# Minibinder substitutions against tubulin-specific chaperone A

The target is tubulin-specific chaperone A from Helotiales.

Target sequence: MSFSSRASESPVHCPLRAPISTRHTTIPTRSPRALHRLYSEKSSADGLIESIQDQYAVARDEFEIASEETERQTAYAQADRNAAREELNKLKGMYDEALEGENGEEIQMRVGNRIRELDHAVQALEELAKRGD

Starting binder: NRIEREIERLEQQIEIFEEQLAEVREYDRESGGSELLQQVARLIQRQIARLSYEVAVLQEQLRQQQ

Co-folded model of the target and the binder:
């Protein structure tokens, strides 16, 4: 009688099994040999690059938001510019640290220009906002 | 004359923004095309347009004054 018509609404207990794929990887096997899979220095560079690219995406997203808010001259624009600068500084800190490691030249070649571009974009947005009244 | 001084100030601001726009466009070319830099360039261009409109308004006021 009451067929699953509403069951389809209710049973959504969070059958998000689809995204399960990753949680199990967090078993902090951490094993001191967590680097065991990364016994190559090139594998270590790939891990650093991935982390840097993840932070780059965060900083870029903040820049996009700040750029829109600045264009629209909203009350949030300054706060969003500050957030973009904050995430960029975090990114630059990660990058500077990686440059000091044994993979520094590879890291510079793979992500350096991208970071420089974002740095220039944030800086130009800040200068525009300072003079824009 | 106050109107003349304001026009001069705005024209100097426009020059500064035009220089910034050129610099940003140079970086955009060096990168082979960057959406980030193109976004900022558009914002700078719009600011220049706003200031240019203000200059035009003030120039007309100055003409009417004379």
């Amino acid at each position: 009688m009451s067929f699953s018509s509403r069951a389809s609404e209710s049973p959504v207990h969070c059958p998000l099994r689809a995204p399960i794929s990753t949680r199990h990887t967090t078993i902090p096997t951490r094993s001191p040999r967590a680097l065991h899979r990364l016994y190559s220095e090139k594998s270590s560079a790939d891990g650093l690059i991935e982390s840097i690219q993840d932070q780059y995406a965060v900083a870029r997203d903040e820049f996009e938001i700040a750029s829109e808010e600045t264009e629209r001259q909203t009350a949030y624009a300054q706060a969003d510019r500050n957030a973009a600068r904050e995430e960029l500084n975090k990114l630059k800190g990660m990058y500077d640290e990686a440059l000091e490691g044994e993979n520094g030249e590879e890291i510079q070649m793979r992500v350096g220009n991208r970071i420089r571009e974002l740095d220039h974009a944030v800086q130009a947005l800040e200068e525009l906002a300072k003079r824009g009244d | 004359n106050r109107i003349e001084r304001e026009i001069e100030r705005l024209e100097q601001q426009i020059e500064i923004f035009e220089e910034q726009l050129a610099e940003v466009r140079e970086y955009d070319r060096e990168s082979g095309g960057s959406e980030l830099l193109q976004q900022v360039a558009r914002l700078i261009q719009r600011q220049i347009a706003r200031l240019s409109y203000e200059v035009a308004v003030l120039q007309e006021q100055l003409r009417q004054q004379q």

All structures and outcomes here come from computation, not experiment.

## Around the target's Phe63

The first design makes p.Leu36Val in binder helix 2, where leucine touches target Arg60, Phe63 and Leu118. With it in place, the binder is predicted to far outperform the starting design. Valine keeps those partners and adds Glu117 and Ala121, while binder Val40 trades Phe63 for Leu125. The shorter side chain may let the helix settle closer. This becomes the working design.

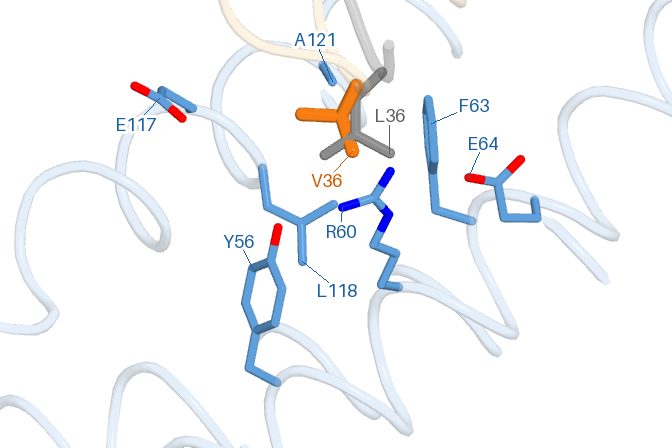
Close-up of p.Leu36Val near target Arg60, Phe63, Leu118 and Ala121, with the old side chain gray, the new one orange and target residues blue. Here and below, any dashes link polar atoms that lie close in one sampled model; the discussion ignores those that don't recur across predictions.

## Around the target's Leu128 and Arg131

Next come p.Ile16Ala in helix 1, where isoleucine touches target Arg131, and p.Gln47Arg in helix 2, where glutamine touches target Leu128. In their presence, predicted binding appears enhanced. Ala16 stays against Arg131 and hydrogen-bonds to it through the backbone, while Arg47 reaches target Gln73 and hydrogen-bonds to the Thr70 backbone. Either new bond could contribute. Both substitutions are carried forward.

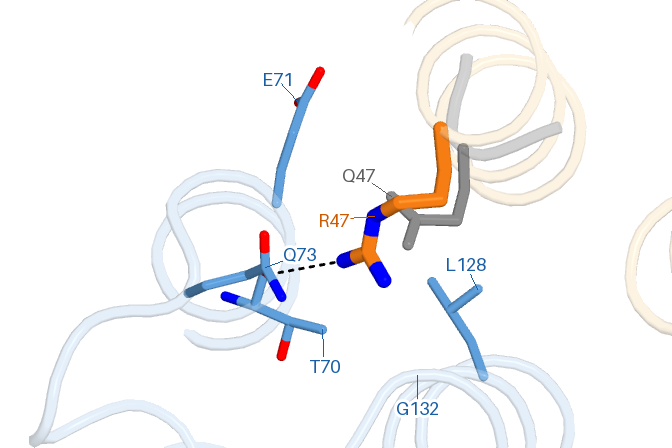
Close-up of p.Gln47Arg with target Thr70, Gln73 and Leu128.

The next design combines p.Gln20Tyr, p.Tyr27Asn and p.Arg47Glu. In helix 1, Gln20 touches target Glu127 and Leu128 and hydrogen-bonds to the Ala124 backbone, and Tyr27 bonds to target His120. Arg47 has the contacts just described. As a result of these substitutions, predicted affinity decreases sharply. Tyr20 loses its hydrogen bond and Leu128, Asn27 only grazes His120, and Glu47 swaps Thr70 and Gln73 for Leu128. Any of these losses may matter, and all three substitutions are dropped.

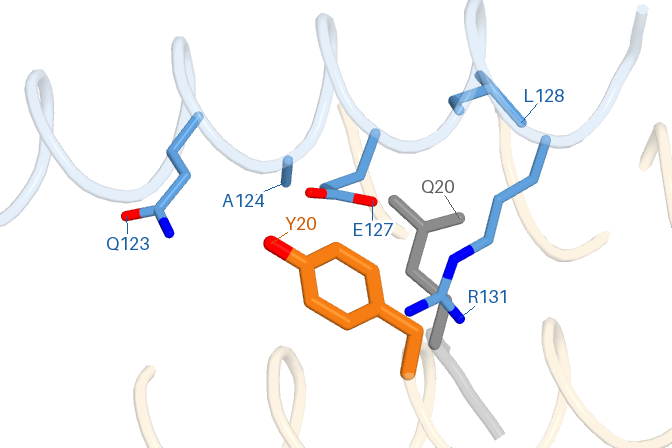
Close-up of p.Gln20Tyr with target Ala124, Glu127 and Leu128.

Another design joins p.Gln13Asp, p.Gln20Leu and p.Leu43Ala. Gln13, in helix 1, hydrogen-bonds to the target's Arg131 backbone, Gln20 lies over Ala124, Glu127 and Leu128, and Leu43, in helix 2, touches target Ser67, Glu71 and Leu128. Per the model, the combination probably enhances recognition of the target. Asp13 forms a salt bridge with Arg131, although Ala16 loses its bond there, and Leu20 covers glutamine's patch with a nonpolar side chain. Ala43 keeps only Glu71, while binder Gln39 now rests against Phe63, Glu64 and Ser67. Charge pairing and closer packing are both plausible causes. All three enter the working design.

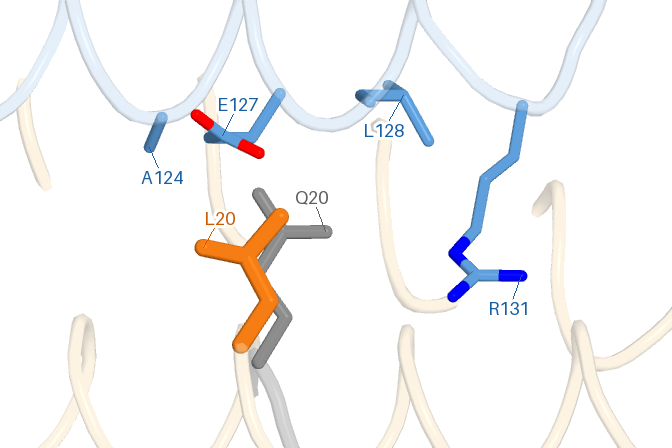
Close-up of p.Gln20Leu with target Ala124, Glu127 and Leu128.

## Along the target's helices

The substitutions p.Phe17Trp, p.Leu37His and p.Val40Leu come together. Phe17, in helix 1, touches target Leu128 and Arg131. In helix 2, Leu37 meets target Glu117, His120 and Ala121, and Val40 meets Phe63, Ala121, Ala124 and Leu125. With these in place, the binder is predicted to underperform the working design by a wide margin. Trp17 keeps its partners and His37 adds a hydrogen bond to His120, but Leu40 loses Ala121 and binder Leu20 loses Ala124 and Glu127. Extra bulk may disturb a snug fit. None is kept.

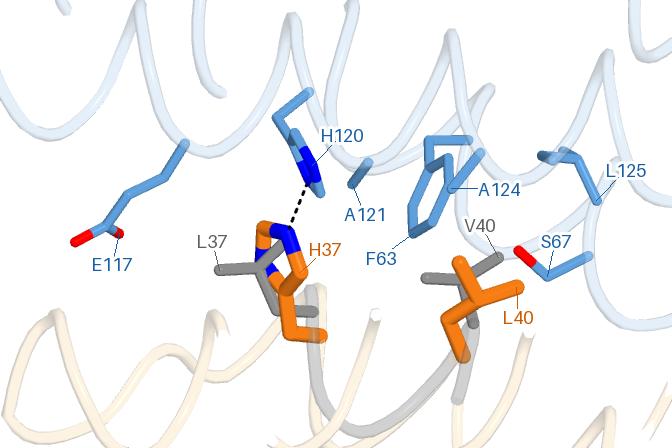
Close-up of p.Val40Leu and p.Leu37His with target Phe63, His120, Ala121 and Ala124.

Taken alone, p.Tyr27Arg replaces the ring lying against target His120. In its presence, modelled binding appears unaffected. Arginine also lies against His120, suggesting that a long side chain can stand in for a ring. The working design keeps Tyr27.

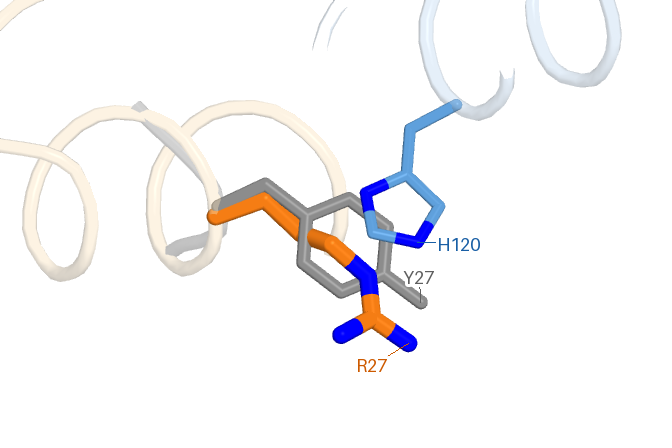
Close-up of p.Tyr27Arg with target His120.

The next pair is p.Leu20Tyr and p.Ser31Asn in helix 1, where leucine covers target Ala124, Glu127 and Leu128 and serine touches target Glu117. As a result, computed affinity falls steeply. Asn31 keeps Glu117, but Tyr20 retains only Glu127, and binder Glu35 loses its salt bridge to Arg60. The ring may be too large for this spot, though tyrosine is not tested alone. Both are discarded.

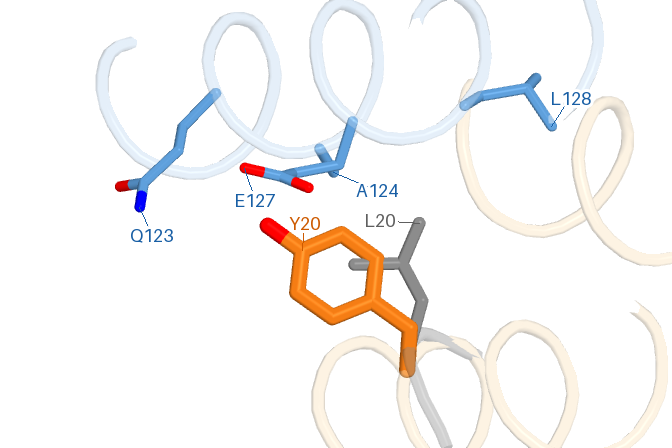
Close-up of p.Leu20Tyr with target Ala124, Glu127 and Leu128.

In helix 2, p.Leu37Met accompanies p.Ile44Ser. Leu37 touches target Glu117, His120 and Ala121, and Ile44 touches target Leu128. Per the model, the pair probably impairs recognition severely. Met37 loses Glu117, Ser44 hardly reaches Leu128, and the Asp13 salt bridge disappears. A small polar residue likely covers the target's leucine poorly, but methionine may share the blame. Neither is adopted.

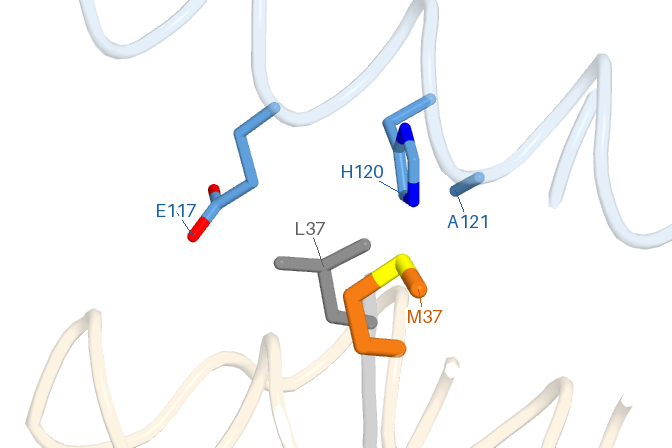
Close-up of p.Leu37Met with target Glu117, His120 and Ala121.

The substitution p.Ala43Leu restores leucine where alanine touches only target Glu71. With it in place, the binder is predicted to roughly match the working design. Leucine regains Ser67 and Leu128, while binder Gln39 loses its packing against Phe63, Glu64 and Ser67. These changes may cancel, suggesting that the earlier gain owes more to Asp13 or Leu20. Ala43 stays.

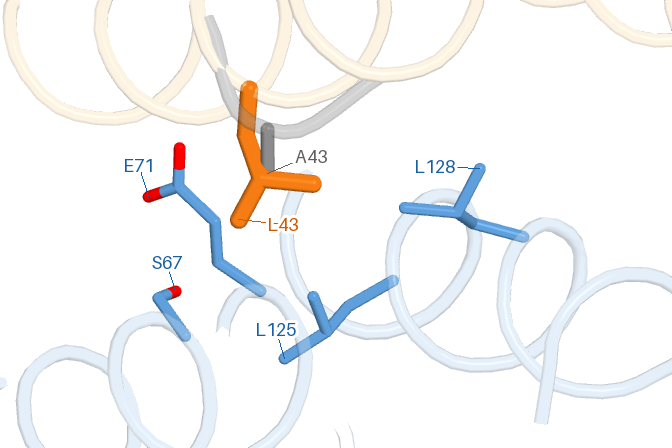
Close-up of p.Ala43Leu with target Ser67, Glu71 and Leu128.

Next, p.Leu20Asn and p.Tyr27Phe replace the residues covering the target's Ala124, Glu127 and Leu128 patch and its His120, respectively. In their presence, predicted binding appears essentially unchanged. Asn20 touches only Ala124 but hydrogen-bonds to its backbone, perhaps offsetting the lost packing. Phe27 keeps His120, so the hydroxyl seems dispensable. The working design stands.

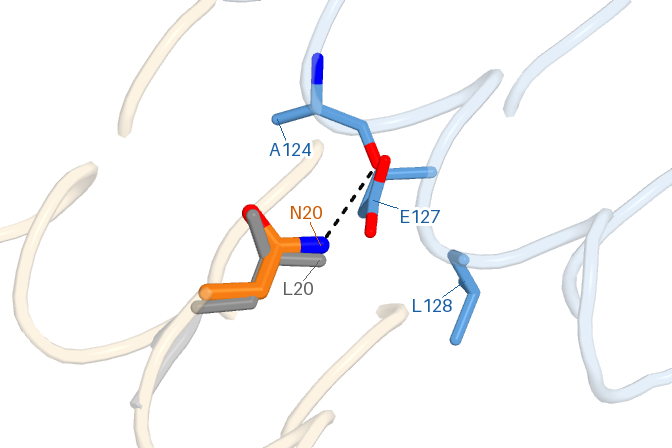
Close-up of p.Leu20Asn with target Ala124, Glu127 and Leu128.

The following design carries p.Phe17Thr and p.Ile44Leu. Both original residues touch target Leu128, and Phe17 also meets Arg131. As a result of the pair, expected affinity decreases greatly. Leu44 keeps Leu128, but Thr17 merely brushes Arg131, and both the Asp13 salt bridge and the Arg47 bond to Thr70 vanish. Losing the ring's broad surface is a likely cause, though it is not isolated. Both are dropped.

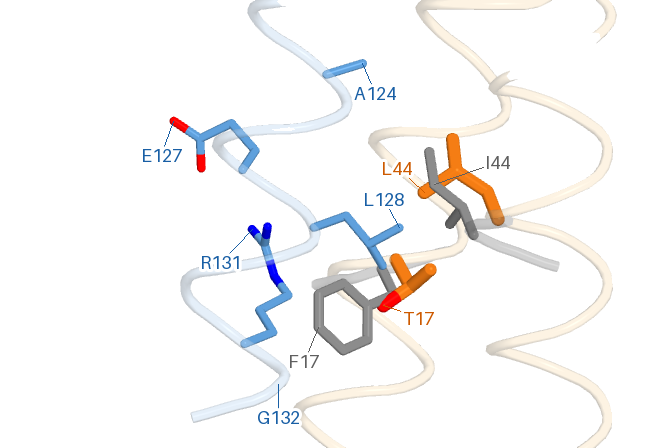
Close-up of p.Phe17Thr and p.Ile44Leu with target Leu128 and Arg131.

## The charged residues and their neighbors

In helix 2, p.Val40Tyr is paired with p.Arg46Leu. Val40 sits among target Phe63, Ala121, Ala124 and Leu125, and Arg46 forms a salt bridge with target Glu71. Per the model, these probably impair recognition greatly. No reliable binding arrangement emerges, so new contacts cannot be assigned. Crowding by tyrosine and loss of the charge pair are both possible causes. Neither substitution is kept.

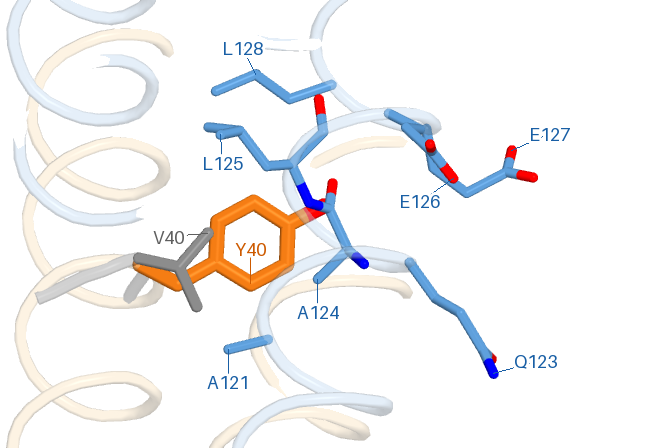
Close-up of p.Val40Tyr, overlaid on the earlier design's pose, with target Ala121, Ala124 and Leu125.

Next are p.Ala16Glu, where alanine touches target Arg131, and p.Glu35Met in helix 2, where glutamate pairs with target Arg60. With both in place, the binder is predicted to perform about like the working design. Glu16 gains a salt bridge to Arg131, while Met35 finds no lasting partner. The changes may offset each other, or both may be minor. Neither is carried forward.

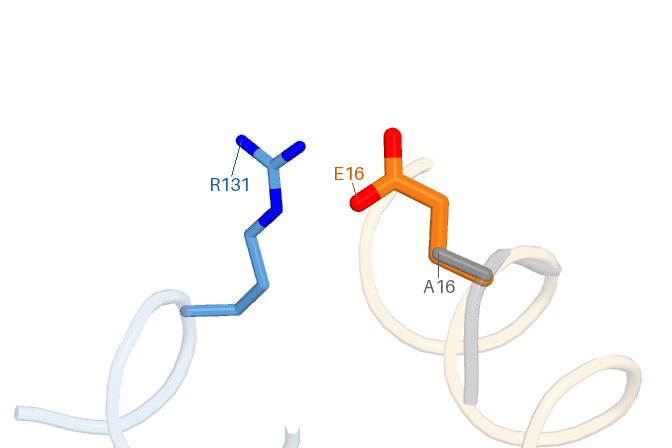
Close-up of p.Ala16Glu with target Arg131.

On its own, p.Glu35Met again replaces the partner of target Arg60. In its presence, computed binding appears unaffected. Methionine makes no stable contact, and binder Val36 also loses Arg60. This salt bridge therefore seems expendable, and by inference Glu16 adds little, perhaps because Asp13 already pairs with Arg131. Glu35 remains.

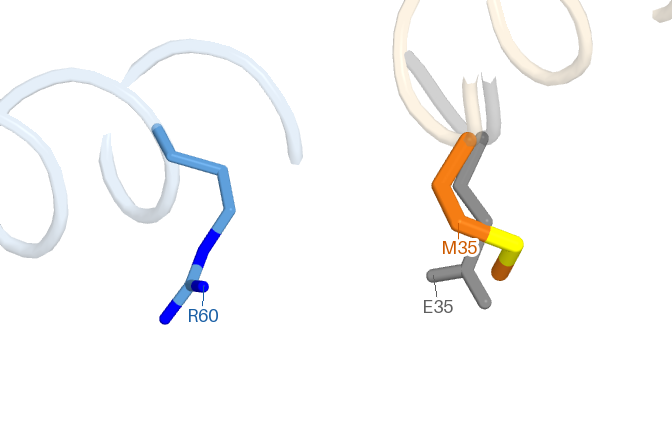
Close-up of p.Glu35Met with target Arg60.

A further design combines p.Val36Asp, p.Ala43Lys and p.Arg46Tyr. Val36 nestles against target Arg60, Phe63, Glu117, Leu118 and Ala121, while Ala43 and Arg46 both meet target Glu71. As a result, predicted affinity drops heavily. The binder's placement becomes too uncertain to read contacts. Burying aspartate among nonpolar groups could be costly, as could removing Arg46. All three are set aside.

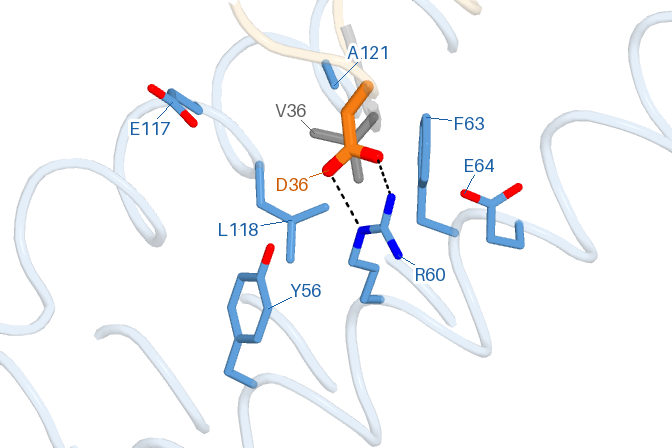
Close-up of p.Val36Asp with target Phe63, Glu117, Leu118 and Ala121.

By itself, p.Arg46Leu replaces the arginine paired with target Glu71. Per the model, it probably impairs recognition severely. Leucine still touches Glu71, but the salt bridge is gone and the binder shifts position. The charge pair appears to anchor helix 2, and its loss could suffice to explain both earlier designs lacking Arg46. Arginine stays.

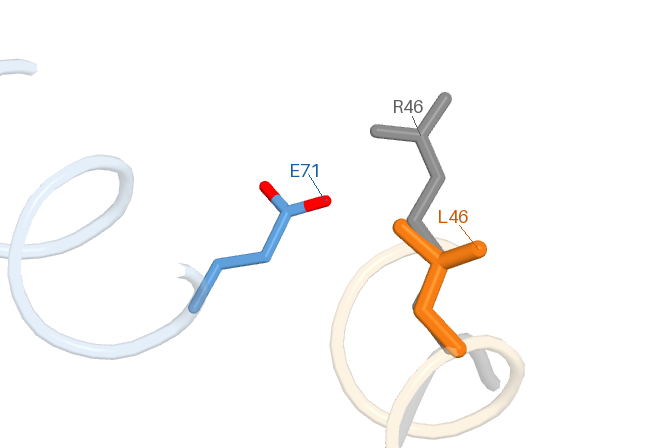
Close-up of p.Arg46Leu with target Glu71.

Farther along helix 2, p.Arg50Ser replaces an arginine that hydrogen-bonds to the target's Glu71 backbone. With it in place, the binder is predicted to be on a par with the working design. Serine makes no persistent contact, so this bond probably contributes little. The working design keeps Arg50.

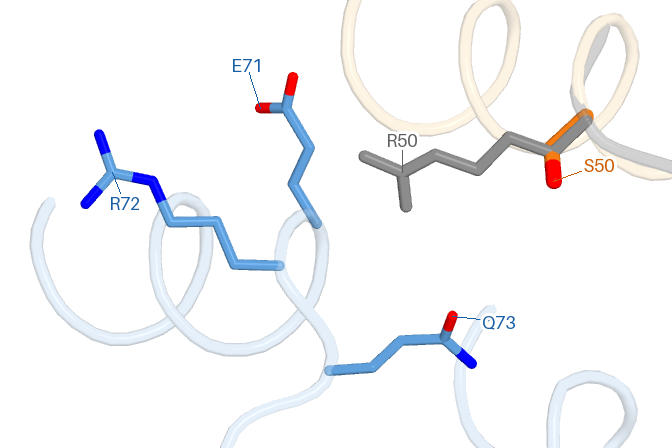
Close-up of p.Arg50Ser with target Glu71, Arg72 and Gln73.

## The complete interface

The best design carries p.Gln13Asp, p.Ile16Ala, p.Gln20Leu, p.Leu36Val, p.Leu43Ala and p.Gln47Arg. It is predicted to bind far better than the starting design, with a confidently modelled interface.

Final binder: NRIEREIERLEQDIEAFEELLAEVREYDRESGGSEVLQQVARAIQRRIARLSYEVAVLQEQLRQQQ

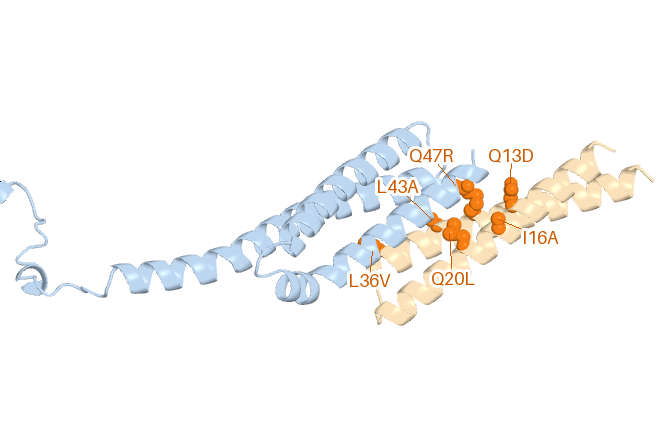
The whole final complex, with the target pale blue, the binder pale orange and side chains that differ from the start as orange spheres.

The predictions most clearly favor two binder residues, each tested alone: compact, nonpolar Val36 beside target Phe63, Leu118 and Ala121, and positively charged Arg46 opposite target Glu71.

Evidence from combined substitutions is less certain. It favors Leu37 and Val40 around target Ala121, Phe17 and Ile44 over Leu128, acidic Asp13 facing Arg131, and Arg47 reaching the Thr70 backbone.

Other binder positions look more tolerant. Position 20 accepts leucine or asparagine, 27 accepts tyrosine, phenylalanine or arginine, and 43 accepts alanine or leucine. The polar contacts of Glu35 and Arg50 appear optional.

Above all, the predictions argue against losing the Arg46 salt bridge. More tentatively, they disfavor tyrosine at 20, extra bulk at 40, a charge at 36, and small polar residues at 17, 27 or 44.